# Shaping a nanobody against a DUF1858 protein

An exposed methionine, flexible and hydrophobic, lay at the heart of the modelled site on the target, a DUF1858 domain-containing protein from Bacillota.

Target sequence: MAKFTPQSLVEDILNNPEAVKVVESLVPGVSKNPMIKMVKKFTLEKLSSLPQANLPKEKLDRLLQELNDKVKD

Starting nanobody: QVQLVETGGGLVQAGGSLRLSCVASGGDSSPVIMGWFRQAPGKERDFVAGIYWSDGSAYYQDSVKGRFTISRDNAKNTVYLQMNSLKPEDTAVYYCKAILRGIRNPSIVYDVWGRGTLVTVSS

Predicted structure:
């Protein structure tokens, strides 16, 4: 069972410091984007659908793989 | 293409109220989310309140909960911010922010800021 999926919420990432570190390594600066608080209830899939998020499907897939590999539960 | 126009800013005494409005016009589009940010002198632009267009749910920064209310008029692509019990620390330029998607072509996404409206709360 994958801990992180395309249906995971942005806030689930933000509330996990290990996950934030993984996101910053793949999408630098994302945690400091002022919009992040506004979209905290979006799923990662929905966020990926917005071009300004710079999270196309390839990056989303890598992010999910890295999150599930590196973030311990 | 898509423009956000804020109105309702001004000078008000502490404890007073203001109502901000923001109309999204242009393009054949529908909001995904609209909301408000503010920027006080010497500070970064910070989130205040947002409203998700799919279900109308609202979210607030903790410092404004209970004092500010965000609402919308779906038919007019308009968001409102009712600001009550205003404090001097609420003084800032308030910016409307929206993400919209094309109605006839949902692949088109608009990500726009308004020009801002100044709110000054005197003590």
């Amino acid at each position: 069972m994958a801990k992180f999926t395309p249906q995971s919420l942005v806030e689930d990432i933000l509330n996990n410091p290990e996950a934030v570190k993984v996101v910053e390594s793949l999408v630098p600066g994302v945690s400091k984007n002022p919009m992040i608080k506004m979209v905290k209830k979006f799923t990662l899939e929905k966020l990926s659908s917005l071009p300004q998020a710079n999270l196309p499907k390839e990056k989303l897939d890598r992010l999910l793989q890295e999150l599930n590999d590196k973030v311990k539960d | 293409q898509v423009q956000l126009v804020e109105t309702g800013g001004g000078l008000v005494q502490a404890g007073g109220s203001l109502r901000l409005s923001c109309v999204a016009s242009g393009g054949d589009s529908s909001p995904v989310i609209m909301g408000w940010f503010r920027q006080a002198p010497g500070k970064e632009r910070d989130f205040v309140a947002g409203i998700y267009w799919s279900d109308g749910s609202a979210y607030y920064q903790d410092s404004v909960k209970g004092r500010f209310t965000i609402s919308r008029d779906n038919a007019k692509n308009t968001v409102y911010l009712q600001m009550n019990s205003l404090k001097p620390e609420d003084t800032a330029v308030y910016y409307c922010k929206a993400i919209l998607r094309g109605i006839r072509n949902p692949s088109i996404v608009y990500d726009v800021w308004g020009r801002g409206t100044l709110v000054t709360v005197s003590s």

That residue, target Met38, was surrounded by binder Ile33, Phe37, Phe47 and Lys97. Numbering runs sequentially along each chain and follows no antibody scheme. Nothing was measured: the structures were predicted, and every outcome came from comparing computed interfaces. Each mutant was made from, and judged against, the best design so far, called the parent.

## V32D

Binder Val32, in CDR1, only grazed target Phe42 and Lys46. Swapping it for aspartate left predicted binding about the same, and the parent was kept. Asp32 formed a salt bridge with Lys46, whose benefit may have been offset by the cost of stripping water from the charges.

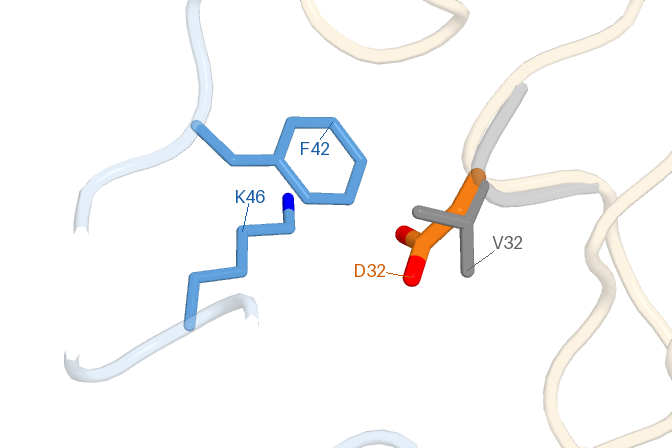
V32D beside target Phe42 and Lys46, with the old side chain gray, the new one orange and target residues blue. In every panel, a dashed line is a polar contact in that particular model; the text goes by what most predictions agree on, which may be fewer bonds.

## I33Y and Y52Q

Binder Ile33 rested against target Met38 and Phe42. Tyr52, in CDR2, lay against target Lys41 and Phe42 and hydrogen-bonded to the backbone of Met38, Lys40 and Lys41. The calculation disfavored this double swap. No reliable pose emerged; tyrosine may have crowded position 33, but either swap could have been responsible.

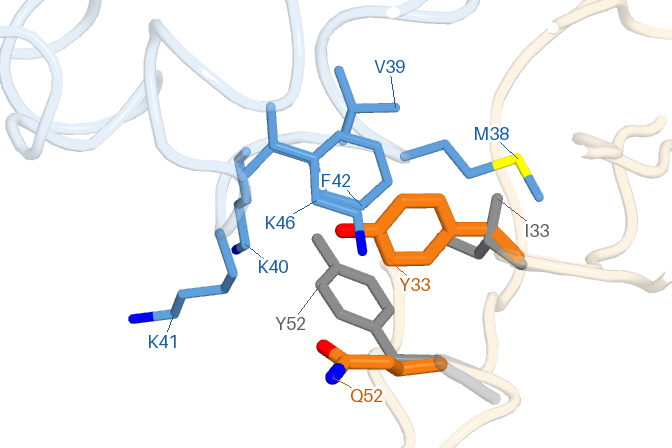
I33Y and Y52Q laid onto the parent's pose, near target Met38, Lys41 and Phe42.

## Y59E and I99W

In the parent, Tyr59 of CDR2 touched target Lys41, and Ile99 of CDR3 touched target Met35 and Leu50. Together the swaps were predicted to stabilize the complex, and both were carried forward.

Glu59 kept the Lys41 contact and added a salt bridge to target Lys40. Trp99 extended across Met35 and Leu50 to target Gln52 and Ala53, while the backbones of binder Leu100 and Tyr110 gained hydrogen bonds to Gln52. Charge pairing and broader hydrophobic coverage could each have contributed.

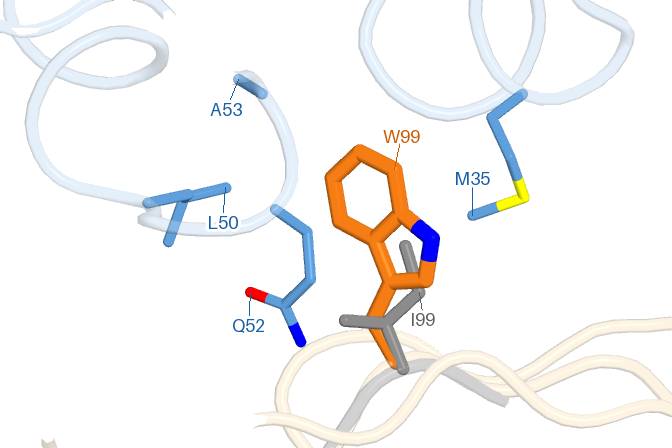
I99W with target Met35, Leu50, Gln52 and Ala53, the old binder laid onto the new pose.

## V32I and V109G

Binder Val32 now leaned on target Leu50, and Val109, in CDR3, on target Pro51 and Gln52. Predicted binding was stronger in this mutant, which became the parent. Ile32 reached target Phe42 as well as Leu50, whereas Gly109 only brushed its neighbors. The extra carbon may have filled a gap, or glycine may have eased the loop's conformation.

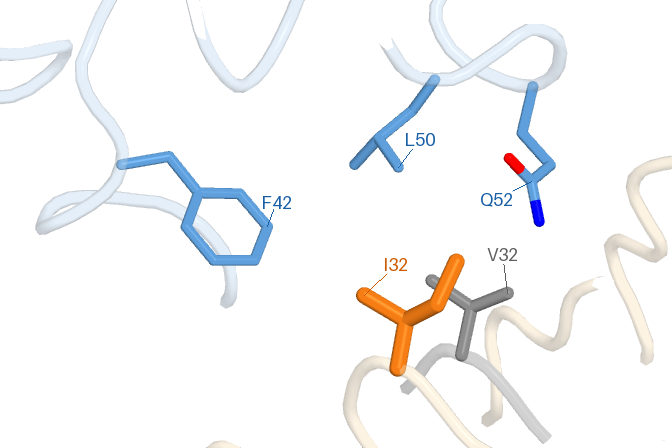
V32I among target Phe42, Leu50 and Gln52.

## S107V and I108V

Ser107 and Ile108, both in CDR3, made only glancing contact with target Pro51. Placing valine at both was strongly disfavored by the calculation. The mutant could not be positioned with confidence, and such faint original contacts did not explain the loss.

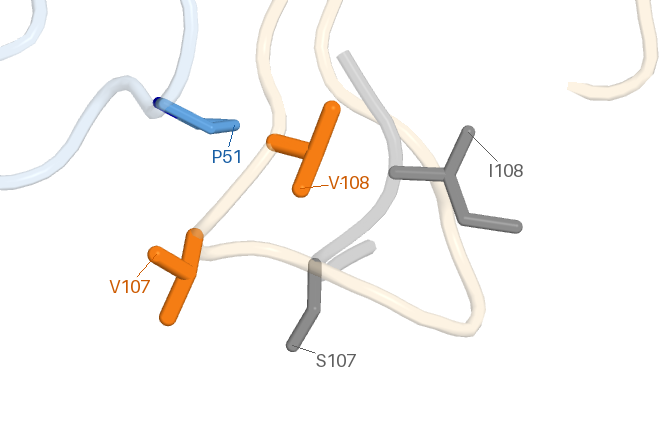
S107V and I108V laid onto the parent's pose, near target Pro51.

## E59D and G109S

Binder Glu59 lay against target Lys41, while binder Gly109 skimmed target Pro51 and Gln52. These swaps were predicted to destabilize the complex greatly. No dependable pose was found. Aspartate might have been too short, or serine might have restricted a backbone shape that glycine allowed.

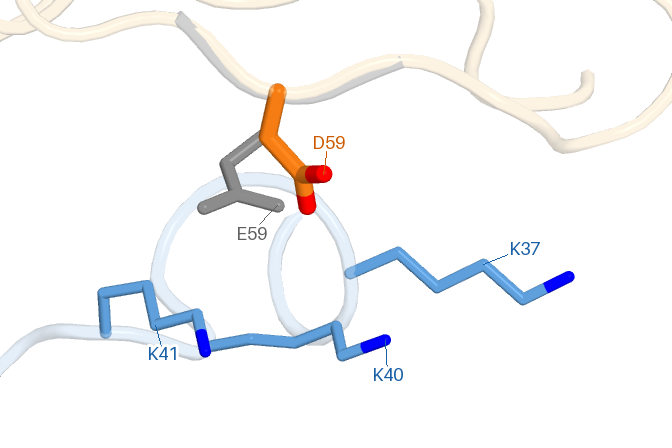
E59D laid onto the parent's pose, with target Lys37, Lys40 and Lys41.

## L100Y and D111Y

In CDR3, Leu100 hydrogen-bonded through its backbone to target Gln52, and Asp111 rested against the same residue. With tyrosine at both positions, predicted binding was far weaker. The binder's placement became uncertain, perhaps because the added bulk disturbed the loop around Gln52.

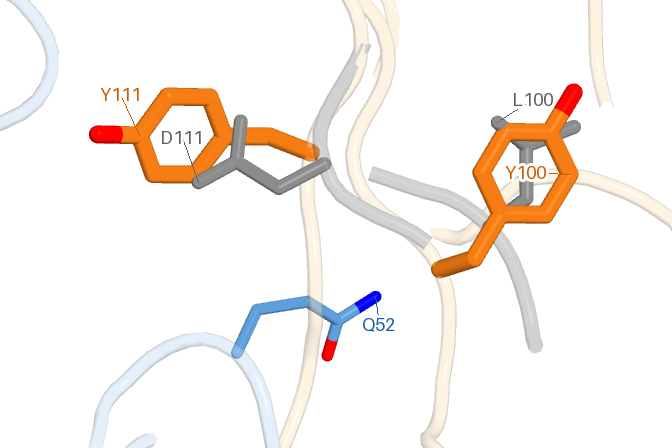
L100Y and D111Y laid onto the parent's pose, beside target Gln52.

## Y52D

Binder Tyr52 still touched target Lys41 and Phe42 and hydrogen-bonded to the backbone of Met38 and Lys41. The swap to aspartate was favored by the calculation and joined the parent.

Asp52 traded those contacts for a salt bridge with target Lys46. Because this swap came alone, the gain belonged to it, plausibly through charge pairing. Asp32 had reached the same lysine without benefit, suggesting that a salt bridge's value depended on its surroundings.

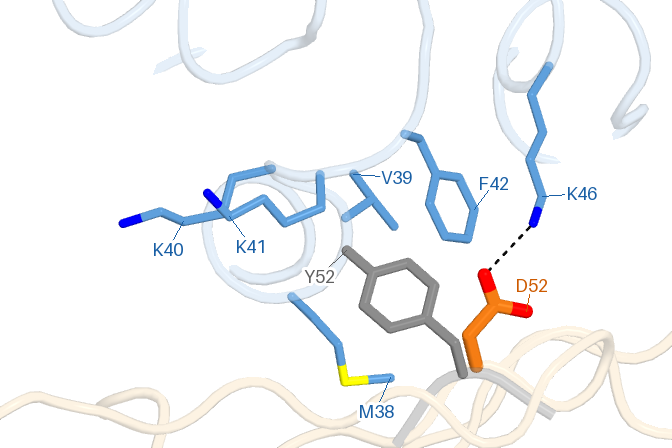
Y52D with target Met38, Lys41, Phe42 and Lys46.

## I32V and I108T

Binder Ile32 contacted target Leu50, and binder Ile108 lay at the edge of target Pro51. The calculation heavily disfavored this pair. Yet Val32 touched both Phe42 and Leu50 of the target, and Thr108 still grazed Pro51. Elsewhere, framework Trp113 lost target Pro34 while other contacts appeared, so the interface offered no clear explanation.

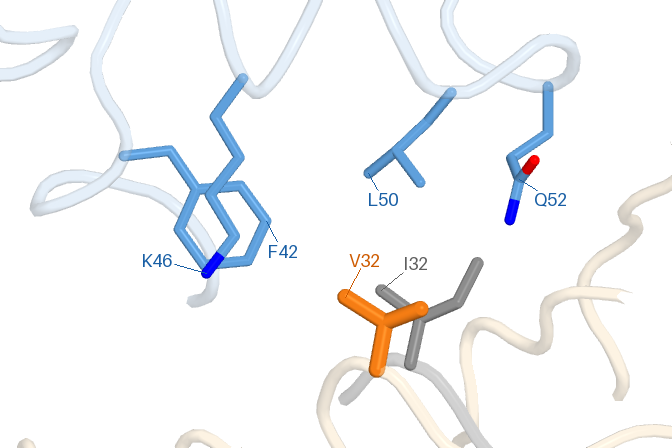
I32V among target Phe42, Lys46, Leu50 and Gln52.

## M34I and G109S

Met34, in CDR1, scarcely reached target Met38, and binder Gly109 brushed target Pro51 and Gln52. Predicted binding became much weaker. Ser109 gained a hydrogen bond to Gln52, but binder Phe37, Lys97 and Trp99 lost contact with target Pro34, Met38 and Leu47, respectively. The lost packing, whichever swap caused it, probably outweighed the new bond.

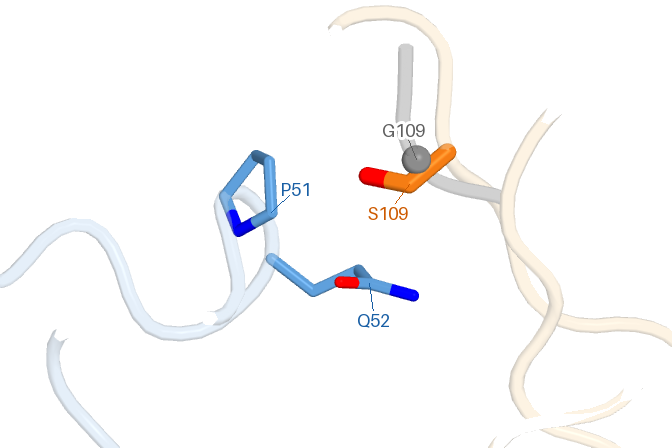
G109S beside target Pro51 and Gln52.

## S107N

Binder Ser107 sat at the rim of the interface, just reaching target Pro51. The calculation was essentially indifferent to asparagine, and serine stayed. Asn107 made the same marginal contact, consistent with a position facing mostly solvent.

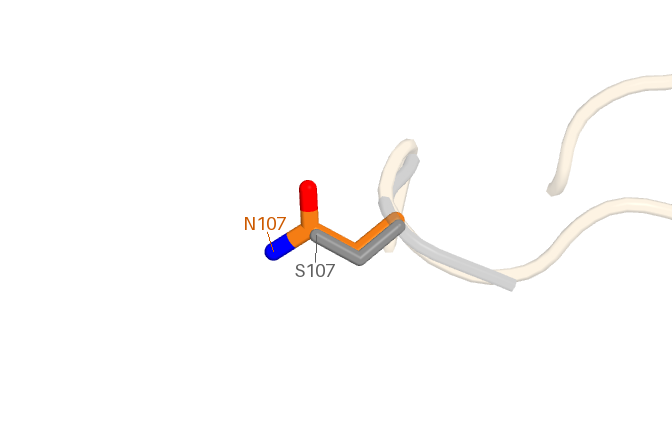
S107N, with no target residue near enough to draw.

## P106I and D111T

In CDR3, Pro106 lightly touched target Pro51, as Asp111 now did target Gln52. The swaps were predicted neither to stabilize nor to destabilize the complex appreciably, and were not kept.

The pose shifted: Ile106 had no consistent partner, and Thr111 met target Pro34 and Met35. Framework Asp46 switched its salt bridge from target Lys37 to Lys40. Gains and losses apparently balanced.

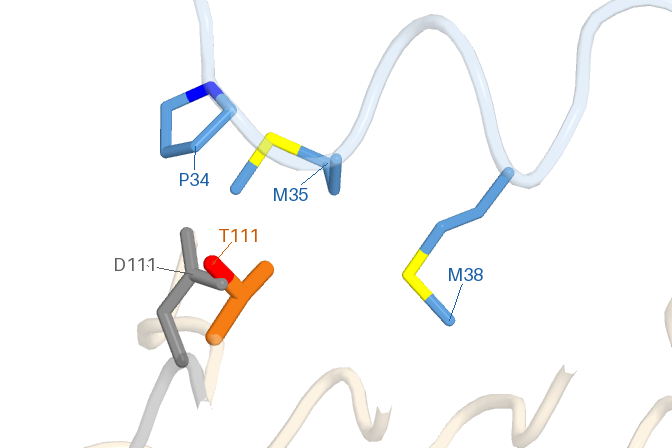
D111T with target Pro34, Met35 and Met38, the old binder laid onto the new pose.

## G50M

Gly50, in CDR2, had no lasting contact with the target. Methionine there made little difference to predicted binding, so the parent stood. Met50 did reach target Met38, but that side chain was already well covered and perhaps had little more to offer.

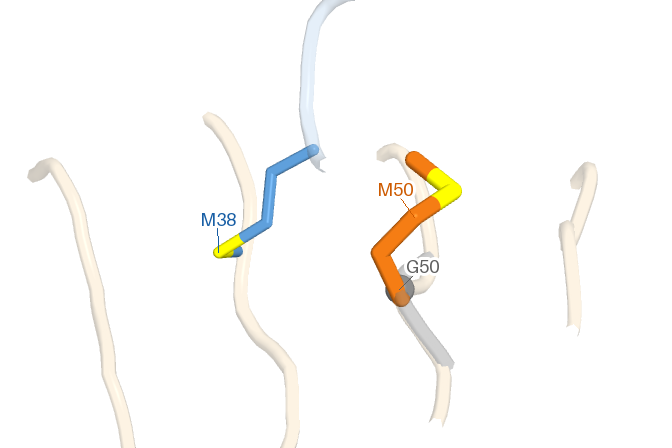
G50M next to target Met38.

## S54L and D111G

Ser54 of CDR2 grazed target Lys46, and binder Asp111 grazed target Gln52. This mutant was sharply disfavored by the calculation and yielded no trustworthy pose. Leucine might have disturbed the charge pair at Lys46, or glycine might have loosened CDR3.

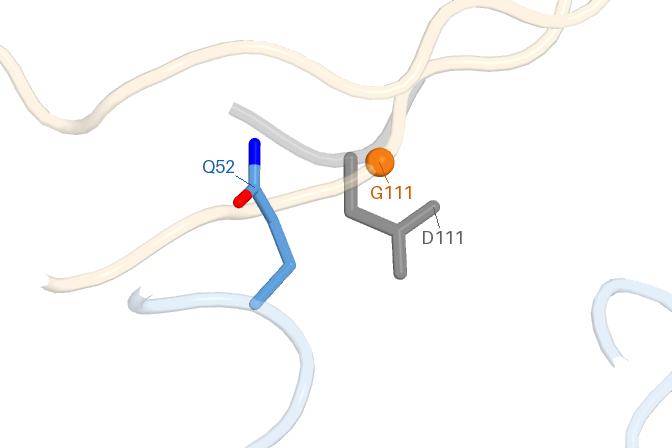
D111G laid onto the parent's pose, near target Gln52.

## S54F and K97R

Binder Ser54 again began at the fringe of target Lys46, while Lys97 of CDR3 lay across target Met35 and Met38. A large destabilization of the complex was predicted. Phe54 found no stable partner, and Arg97 kept both methionine contacts. Binder Leu100 and Tyr110 lost their backbone hydrogen bonds to target Gln52, and a new one from binder Pro106 seemingly did not compensate.

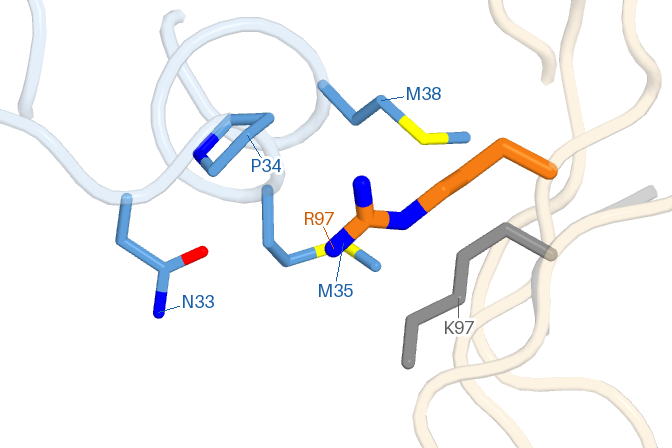
K97R with target Asn33, Pro34, Met35 and Met38.

## L100A and G109V

Binder Leu100 held target Gln52 through a backbone hydrogen bond, and binder Gly109 skimmed target Pro51 and Gln52. Predicted binding was weaker with these swaps. Val109 pressed against both residues and made its own backbone bond to Gln52, but the bonds from binder positions 100 and 110 vanished. Binder Ile32 also lost target Leu50, and Trp99 lost target Ala53, suggesting a less snug fit.

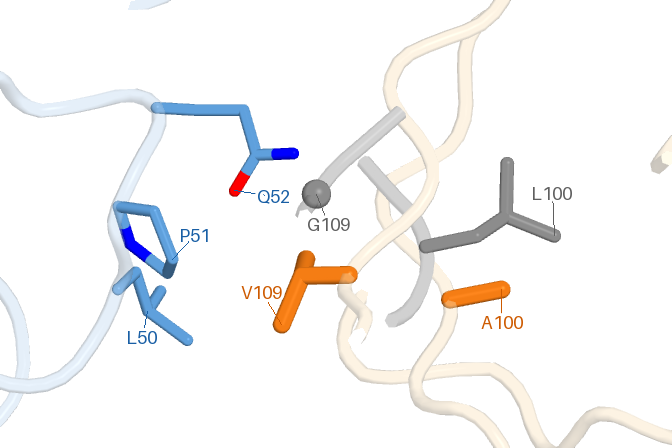
L100A and G109V near target Leu50, Pro51 and Gln52.

## The final design

The best design overall was the Y52D mutant, which also carried V32I, Y59E, I99W and V109G. Its predicted binding was far stronger than that of the starting nanobody, although the interface was modelled with only moderate confidence.

Final sequence: QVQLVETGGGLVQAGGSLRLSCVASGGDSSPIIMGWFRQAPGKERDFVAGIDWSDGSAEYQDSVKGRFTISRDNAKNTVYLQMNSLKPEDTAVYYCKAWLRGIRNPSIGYDVWGRGTLVTVSS

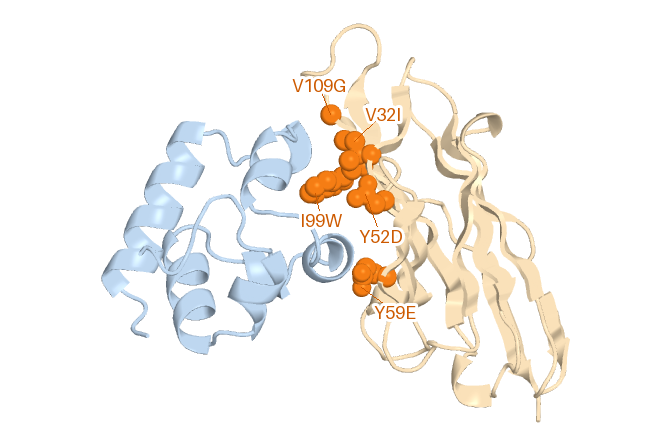
The whole final complex, with the target pale blue, the binder pale orange and side chains that differ from the start as orange spheres.

## What the target asked of a binder

The predictions favored broad hydrophobic coverage. Binder Trp99 spanned target Met35, Val39, Leu47, Leu50, Gln52 and Ala53, while binder Ile32 adjoined Leu50. Binder Ile33, Phe37, Phe47 and Lys97 enclosed target Met38, and framework Trp113 covered target Pro34.

Around that patch, they favored acidic side chains facing the target's lysines: Asp46 paired with Lys37, Asp52 paired with Lys46, and Glu59 lay against Lys41. They also favored a CDR3 with glycine at 109 and the backbones of Leu100 and Tyr110 bonded to target Gln52.

The calculation disfavored mutants with large hydrophobic residues at binder position 54, smaller residues at 108, replacements for Leu100, or a side chain restored at 109. All of these came in double swaps, so they remained cautions rather than isolated causes. An extra contact alone, as with Asp32 or Met50, was not enough to strengthen predicted binding.